Mutating a minibinder against a DUF952 domain-containing protein

The target is a DUF952 domain-containing protein from Alphaproteobacteria.

Target sequence: MPLIFKIESESVWREAVATGWYAGADVDRSDGFVHFSTAQQITETAQRHFRGRAGLLAVAFEASDFGDRLVWEPSRGGALFPHLYPAAEGARIGLDPTRALWTMELPLGSDGVPIIPDRILAC

Starting binder sequence: MELEIVSKRRAEIEGYYVRYVIGRTEEGLVFFAELYDAETGELVERDEAPFRDYEEFKRHRKEIVRRFRERIAELRR

Here is the predicted structure of the unmutated complex.
Amino acid sequence: MPLIFKIESESVWREAVATGWYAGADVDRSDGFVHFSTAQQITETAQRHFRGRAGLLAVAFEASDFGDRLVWEPSRGGALFPHLYPAAEGARIGLDPTRALWTMELPLGSDGVPIIPDRILAC
Amino acid sequence: MELEIVSKRRAEIEGYYVRYVIGRTEEGLVFFAELYDAETGELVERDEAPFRDYEEFKRHRKEIVRRFRERIAELRR
């Protein structure tokens, strides 16, 4: 199973670790599931949605650790993206941050786009 | 025509469960949702909608959940 990644603010992630629950980004809560990217998707995700944003982490997860809550669904452009749903309709979205395998800082490039480290791209 | 299953998931809803399926046909993507009685396992209601983009998919899912909740409320009267 591939690794999957969440780009998130370091401060938001730190708070999630401290409280024991990561409740997703605003778009995740609006959509009703946590959005992730694969290694092949994360560069475009950073370019489209995170341009100009400093203080970001990529948080790595093992897709199989989420069981049937993780679903690969068509998204922008028709490609399959990993989405993490709650088990019950209407339940809060999110995840236990102790499921994270590791994190990596995403520094801004000279063009204002967060740089994806080679370690992530190789996954 | 054949239906290729692209993804599926299951979620609890008020003593029932919903099975969501996305399939691919020669004409495009189709979203199915099936409401089951959790105790008997019997199909209560099925809905389907083709979709072409992500916004249509999200809209269809939310609307179907709303309708299934209404159906459950009717069954419980």

Every structure and effect described here comes from computational prediction, not from measurement.

1. The first mutation is Y54F, in the binder's helix, where the tyrosine rests against the target's F33, H35, S75 and H83. The variant is predicted to associate more readily than the starting design, and it becomes the current lead. F54 keeps the same neighbours, so the contacts alone don't explain the gain. The tyrosine hydroxyl had no hydrogen-bonding partner on the target, and removing it may spare the cost of taking a polar group out of water.

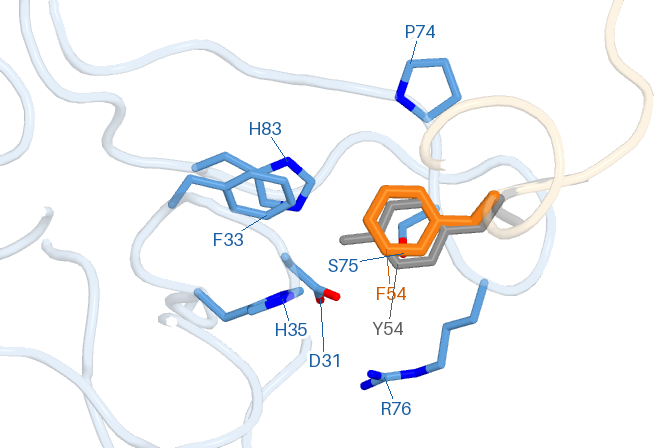
Y54F beside target F33, H35, S75 and H83, with the old side chain in gray, the new one in orange and target residues in blue. Throughout, dashed lines are the polar contacts of just the one model drawn; the text goes by what most predictions agree on, which may be fewer bonds.

2. S7W changes a serine in the binder's first strand that only grazes target V71, W72 and E73. The mutation greatly weakens predicted binding and is dropped. The binder can no longer be placed reliably, so there are no new contacts to read. Possibly the serine lies too close to that target strand to leave room for an indole.

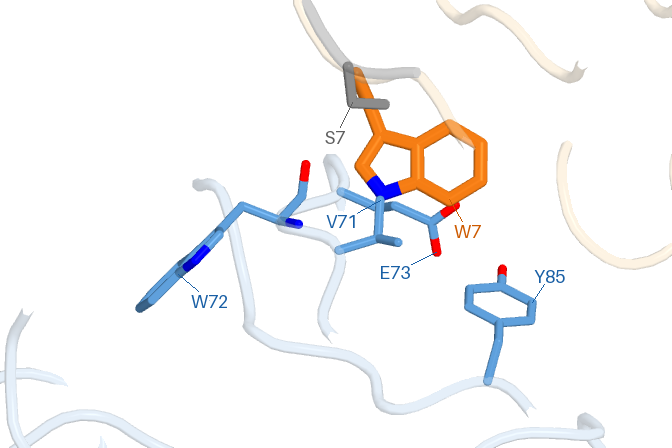
S7W superposed on the lead's pose, near target V71, W72 and E73.

3. E12L and R69H come together. In the binder's first strand, E12 hydrogen-bonds backbone to backbone with target A87 and E89 and lies against A88, while R69, in the helix, bonds to the backbone of E89. For this variant the predicted affinity declines steeply, and the lead stands. No dependable complex emerges. Histidine may be too short to reach where the arginine did, but either mutation could be responsible.

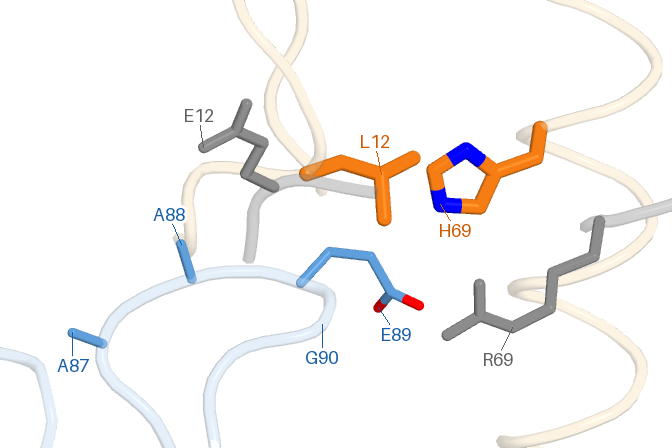
E12L and R69H by the target loop containing A87, A88, E89 and G90.

4. F57I and K58R alter neighbours in the binder's helix: F57 leans on target E73, and K58 lies against target D31 and forms a salt bridge with it. The modelled binder is likely far looser than the current lead, so neither is kept. Its position on the target is uncertain. Arginine preserves the charge but changes the shape, and isoleucine gives up a flat ring for a branch that suits helices less well; the effects can't be separated.

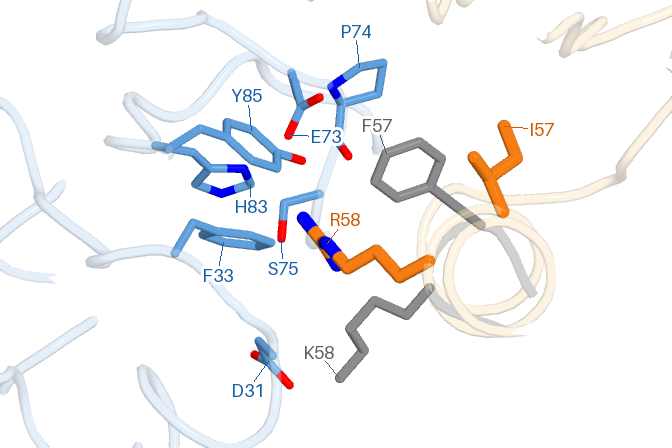
F57I and K58R overlaid on the lead's pose, with target D31, F33, E73 and Y85.

5. R9K, in the first strand, replaces an arginine that lies across target V71 and Y85 and forms a salt bridge with target E89. The variant is predicted to associate much less readily than the lead and is set aside. It has no well-defined binding mode. Since this is the only change, positive charge alone appears insufficient here. Arginine's reach and flat guanidinium group probably let it cover the tyrosine and engage the carboxylate at once.

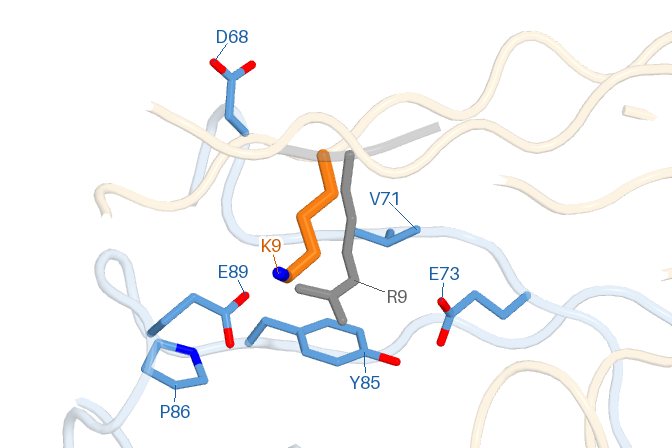
R9K among target V71, E73, Y85 and E89.

6. R9L is paired with F57L, changing the binder's arginine on target V71, Y85 and E89 and its phenylalanine on target E73. The pair sharply weakens computed binding, and the lead is unchanged. The prediction fails to settle on a complex. Leucine cannot form the salt bridge, and given the lysine result, losing R9 could be enough, whatever F57L adds.

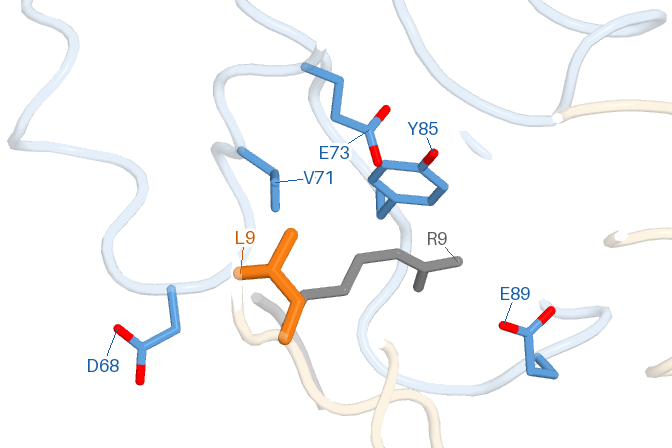
R9L mapped onto the lead's pose, near target V71, Y85 and E89.

7. Next are E12A and F57I, at the binder residue that pairs with the backbone of target A87 and E89 and the one that rests on target E73. Predicted affinity falls a long way, and both are discarded. There is no trustworthy pose to inspect. Alanine can still make backbone hydrogen bonds in principle, but it favors strands less and may loosen this one. F57I has also appeared in another poorly ranked pair, so it is equally suspect.

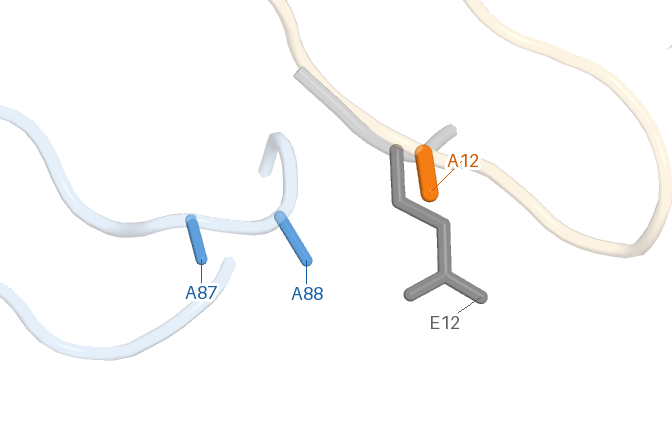
E12A superposed on the lead's pose, next to target A87 and A88.

8. A11D and E12L change adjacent residues in the binder's first strand. A11 sits against target E89, and E12 runs along target A87, A88 and E89. The binder is expected to be much looser than the lead, which stays in place. The model cannot dock it convincingly. An aspartate beside E89 would bring like charges together, a plausible cause, although E12L may contribute too.

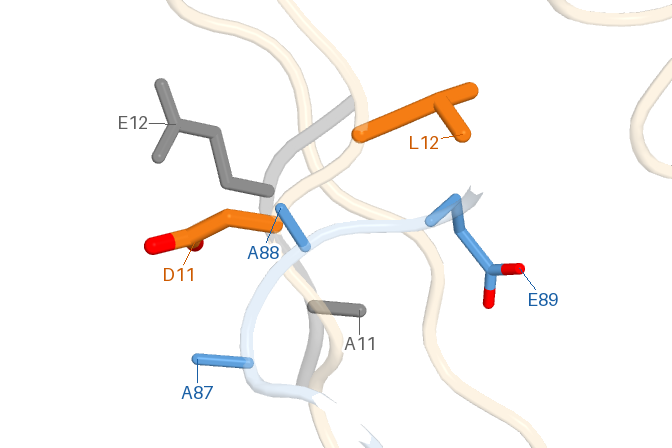
A11D and E12L placed in the lead's pose, with target A87, A88 and E89.

9. E12R reverses the charge of the binder residue paired with the target's A87–E89 loop, and F54Y restores the hydroxyl to the ring that meets target F33, H35, S75 and H83. The variant is predicted to associate far less readily than the lead and is not kept. R12 retains the backbone bonds and the contact with A88. Y54 now hydrogen-bonds to target D31 but loses H35. Undoing the first gain probably accounts for some of the drop, and the contacts don't reveal what R12 costs.

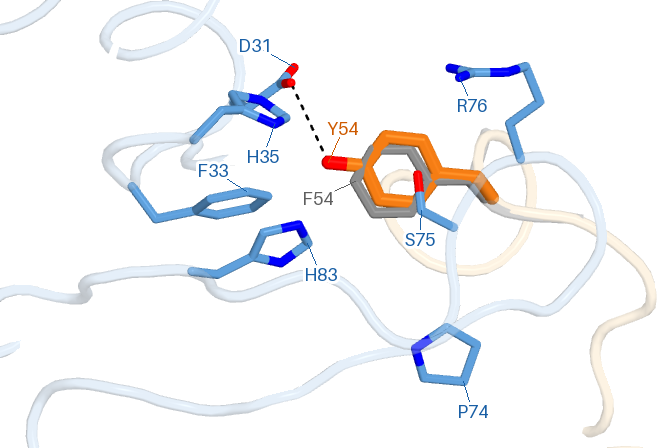
F54Y with target D31, F33, H35, S75 and H83.

10. Y20M comes with F54L. Y20, in the binder's second strand, touches target E89 and hydrogen-bonds to it, while F54 occupies the patch around target F33 and H83. Together they weaken predicted binding severely, and neither goes forward. The binder's placement becomes unreliable. Both mutations remove an aromatic ring, so a loss of broad, rigid packing surface is a reasonable guess, though it can't be assigned to one site.

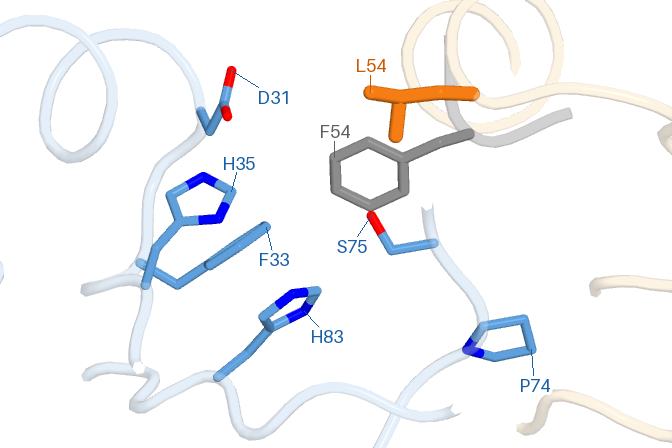
F54L overlaid on the lead's pose, among target F33, H35, S75 and H83.

11. A11L enlarges the binder's alanine against target E89, and F54Y again changes the ring beside target F33 and H35. For this variant the computed affinity declines heavily, leaving the lead as it is. No clear binding mode is found. This sequence differs from the starting design only by A11L, and that design did have a defined interface, which points to the leucine. Position 11 probably has little room for anything beyond a methyl group.

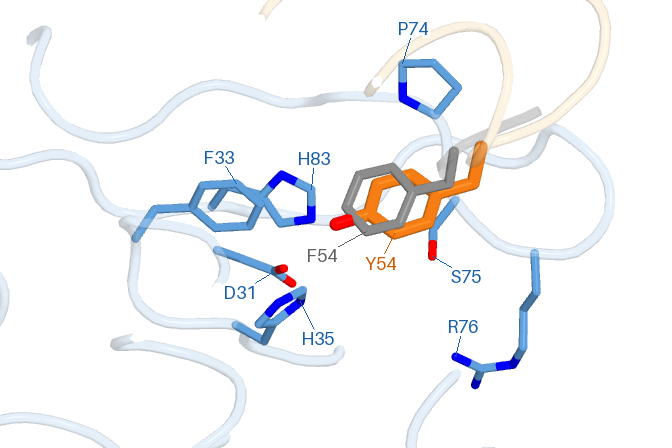
F54Y near target F33, H35, P74, S75 and H83.

12. I13L changes a first-strand residue that touches target E89, and F32I changes one in the binder's third strand with no persistent target contact. The modelled binder is likely tighter than the current lead, and both mutations are carried forward. L13 still touches E89, and I32 stays clear of the target. The contacts offer no explanation; a small adjustment in the binder's own packing is possible, with neither mutation tested alone.

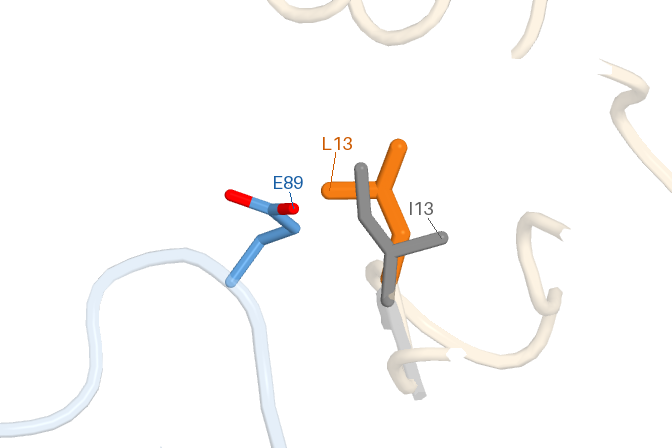
I13L beside target E89.

13. F54Y is now combined with V65R. The binder's F54 contacts target F33, H35, S75 and H83, whereas V65, further along the helix, only brushes target E89. The variant is predicted to associate much less readily than the lead and is dropped. R65 does pack against E89 and form a salt bridge, but Y54 loses H35 and H83. Elsewhere in the binder, K58 stops packing on target D31, and R61 trades packing on target Y85 for a hydrogen bond. The helix seems to sit differently, and the added salt bridge does not make up for it.

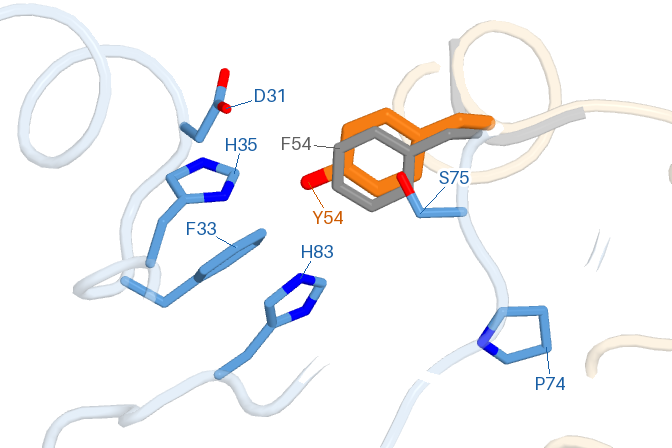
F54Y in the patch formed by target F33, H35, S75 and H83.

14. K8M alters a first-strand lysine at the fringe of target V71, and F57L alters the helix ring that rests on target E73. The pair weakens predicted binding, though less drastically than the previous variant, and the lead holds. M8 remains peripheral, while L57 leaves E73 and just grazes target P74. The binder's R61 gains a salt bridge to E73 and a hydrogen bond to Y85, but loses its bond to the backbone of D31. The smaller leucine may let R61 drift, although K8M can't be ruled out.

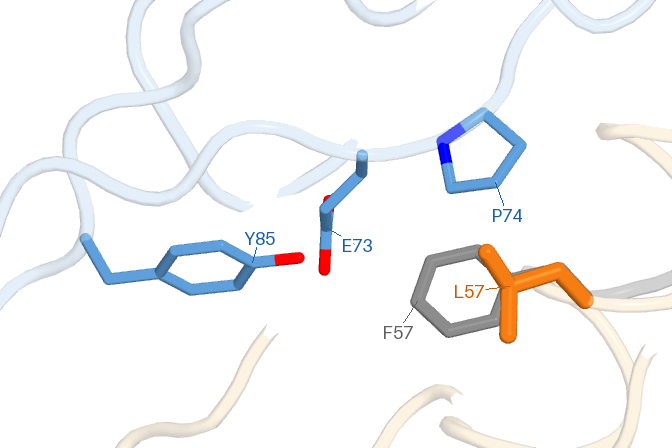
F57L with target E73, P74 and Y85.

15. L13Y and L29R replace the binder's leucine against target E89 and its third-strand leucine against target P74. Expected affinity drops sharply, and both are left behind. The complex is too uncertain to yield contacts. A charged arginine is a poor chemical match for a proline ring, and tyrosine may crowd position 13; either could explain the result.

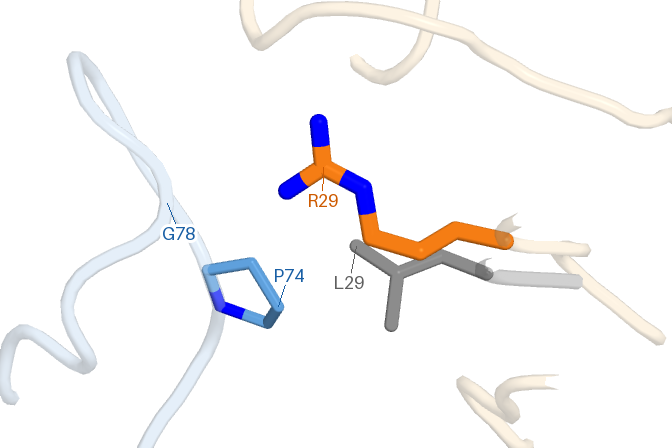
L29R near target P74 and G78.

16. R19K and Y20F are neighbours in the binder's second strand. R19 makes no lasting contact with the target, and Y20 both touches and hydrogen-bonds to target E89. The binder is predicted to be tighter than the current lead and takes its place. K19 stays off the interface, and F20 keeps the packing without the hydrogen bond. The binder's V65 now closes on E89 as L13 eases away, and R61 switches from packing on target Y85 to hydrogen-bonding with it. The hydroxyl is evidently dispensable here, perhaps because R9 already pairs with E89, but the gain belongs to the two mutations jointly.

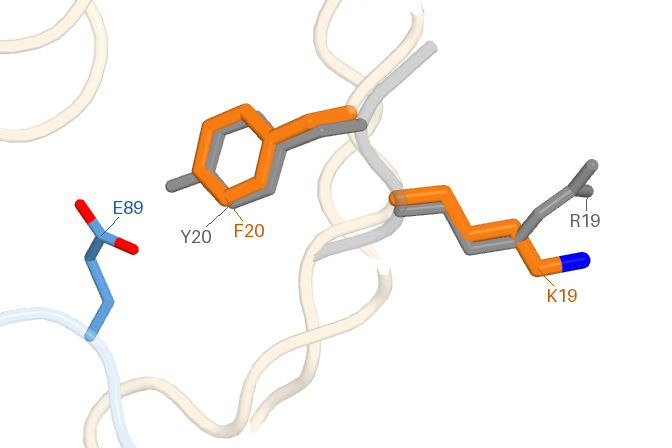
R19K and Y20F with target E89.

17. S7Y and L13S change light contacts in the binder's first strand: S7 skims target V71, W72 and E73, and L13 now only skims target E89. The variant is predicted to associate far less readily than the lead and goes no further. It adopts no credible pose. Tyrosine may be too large at position 7, as tryptophan seemed to be, while serine at 13 could also weaken the binder's own hydrophobic packing.

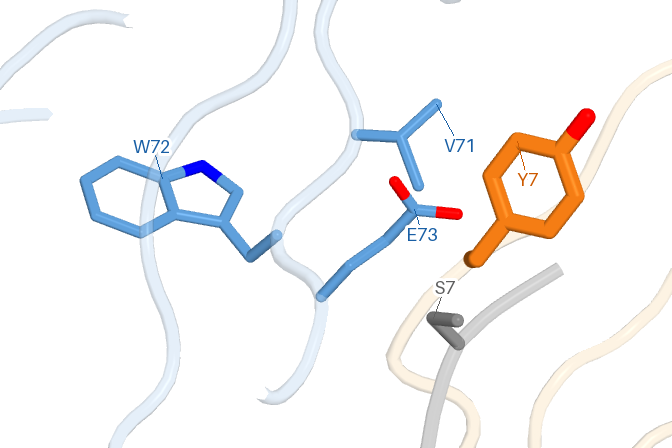
S7Y alongside target V71, W72 and E73.

18. D47Q, in the binder's fourth strand, and D53E, in the loop before the helix, involve residues with no regular target contact. The pair strengthens predicted binding, and this variant becomes the lead. Neither new side chain engages the target. The binder's R61 returns to packing on target Y85, giving up its hydrogen bond there and a contact with target F33. The cause is probably indirect: glutamine suits a strand better than aspartate, and it removes a negative charge from a binder facing an acidic site.

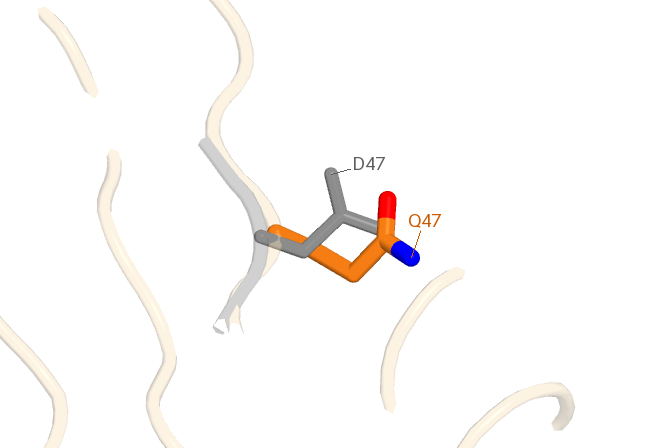
D47Q, with no target residue close enough to be drawn.

19. F54Y is paired with K62R in the binder's helix. F54 contacts target F33, H35, S75 and H83, and K62 hydrogen-bonds to the backbone of target S30. For this variant the predicted affinity declines, and the lead is retained. Y54 again loses H35, and R62 has no stable target contact, so the S30 bond is gone. Both losses may matter.

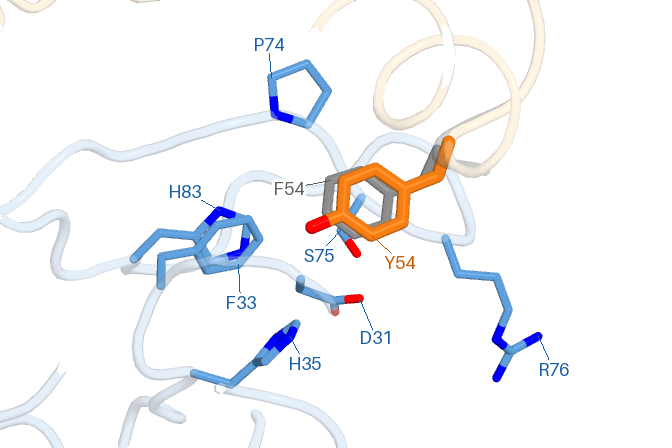
F54Y surrounded by target D31, F33, H35, S75 and H83.

The best design is variant 18, which carries I13L, R19K, Y20F, F32I, D47Q, D53E and Y54F. It has a confidently modelled interface and is predicted to bind far better than the starting design.

Final binder sequence: MELEIVSKRRAELEGYYVKFVIGRTEEGLVFIAELYDAETGELVERQEAPFREFEEFKRHRKEIVRRFRERIAELRR

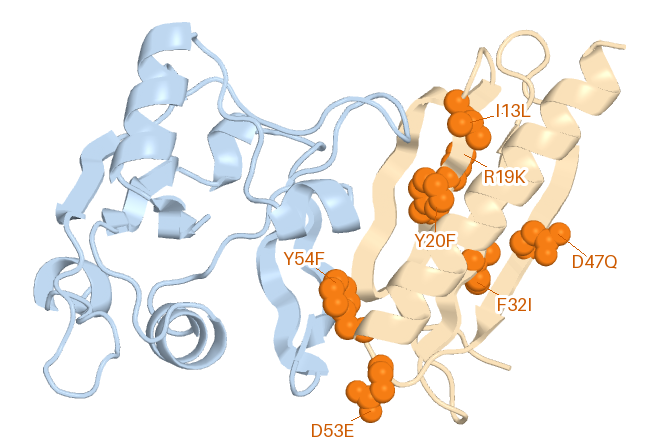
The final complex, with the target in pale blue, the binder in pale orange and the side chains that differ from the start as orange spheres.

The predictions favor a binder that surrounds the target's E89. The binder's R9 and R61 form salt bridges with it, A11, F20 and V65 pack around it, and E12 and R69 hydrogen-bond to its backbone. The clearest preferences here are for arginine at 9, which also covers target V71 and Y85 and which lysine does not replace, and for a small residue at 11. Glutamate is the safest choice at 12, although it was never changed alone, and a ring without a hydroxyl serves at 20.

Along the binder's helix, the models prefer phenylalanine to tyrosine at 54, against target F33, H35, S75 and H83. They also support keeping F57 on target E73, K58 and R61 at target D31, and K62 at the backbone of target S30, though the evidence for 57, 58 and 62 comes from paired mutations and R61 was never mutated. In the sheet, the binder's V6, I22 and L29 provide a nonpolar surface for target P74.

The predictions argue against bulk at binder position 7 and, less directly, against an acid beside target E89 or a charge against target P74. An extra salt bridge or hydrogen bond does not guarantee a better computed result when existing contacts are lost. The predicted gains come from modest substitutions, several away from the interface, that leave the main anchors in place.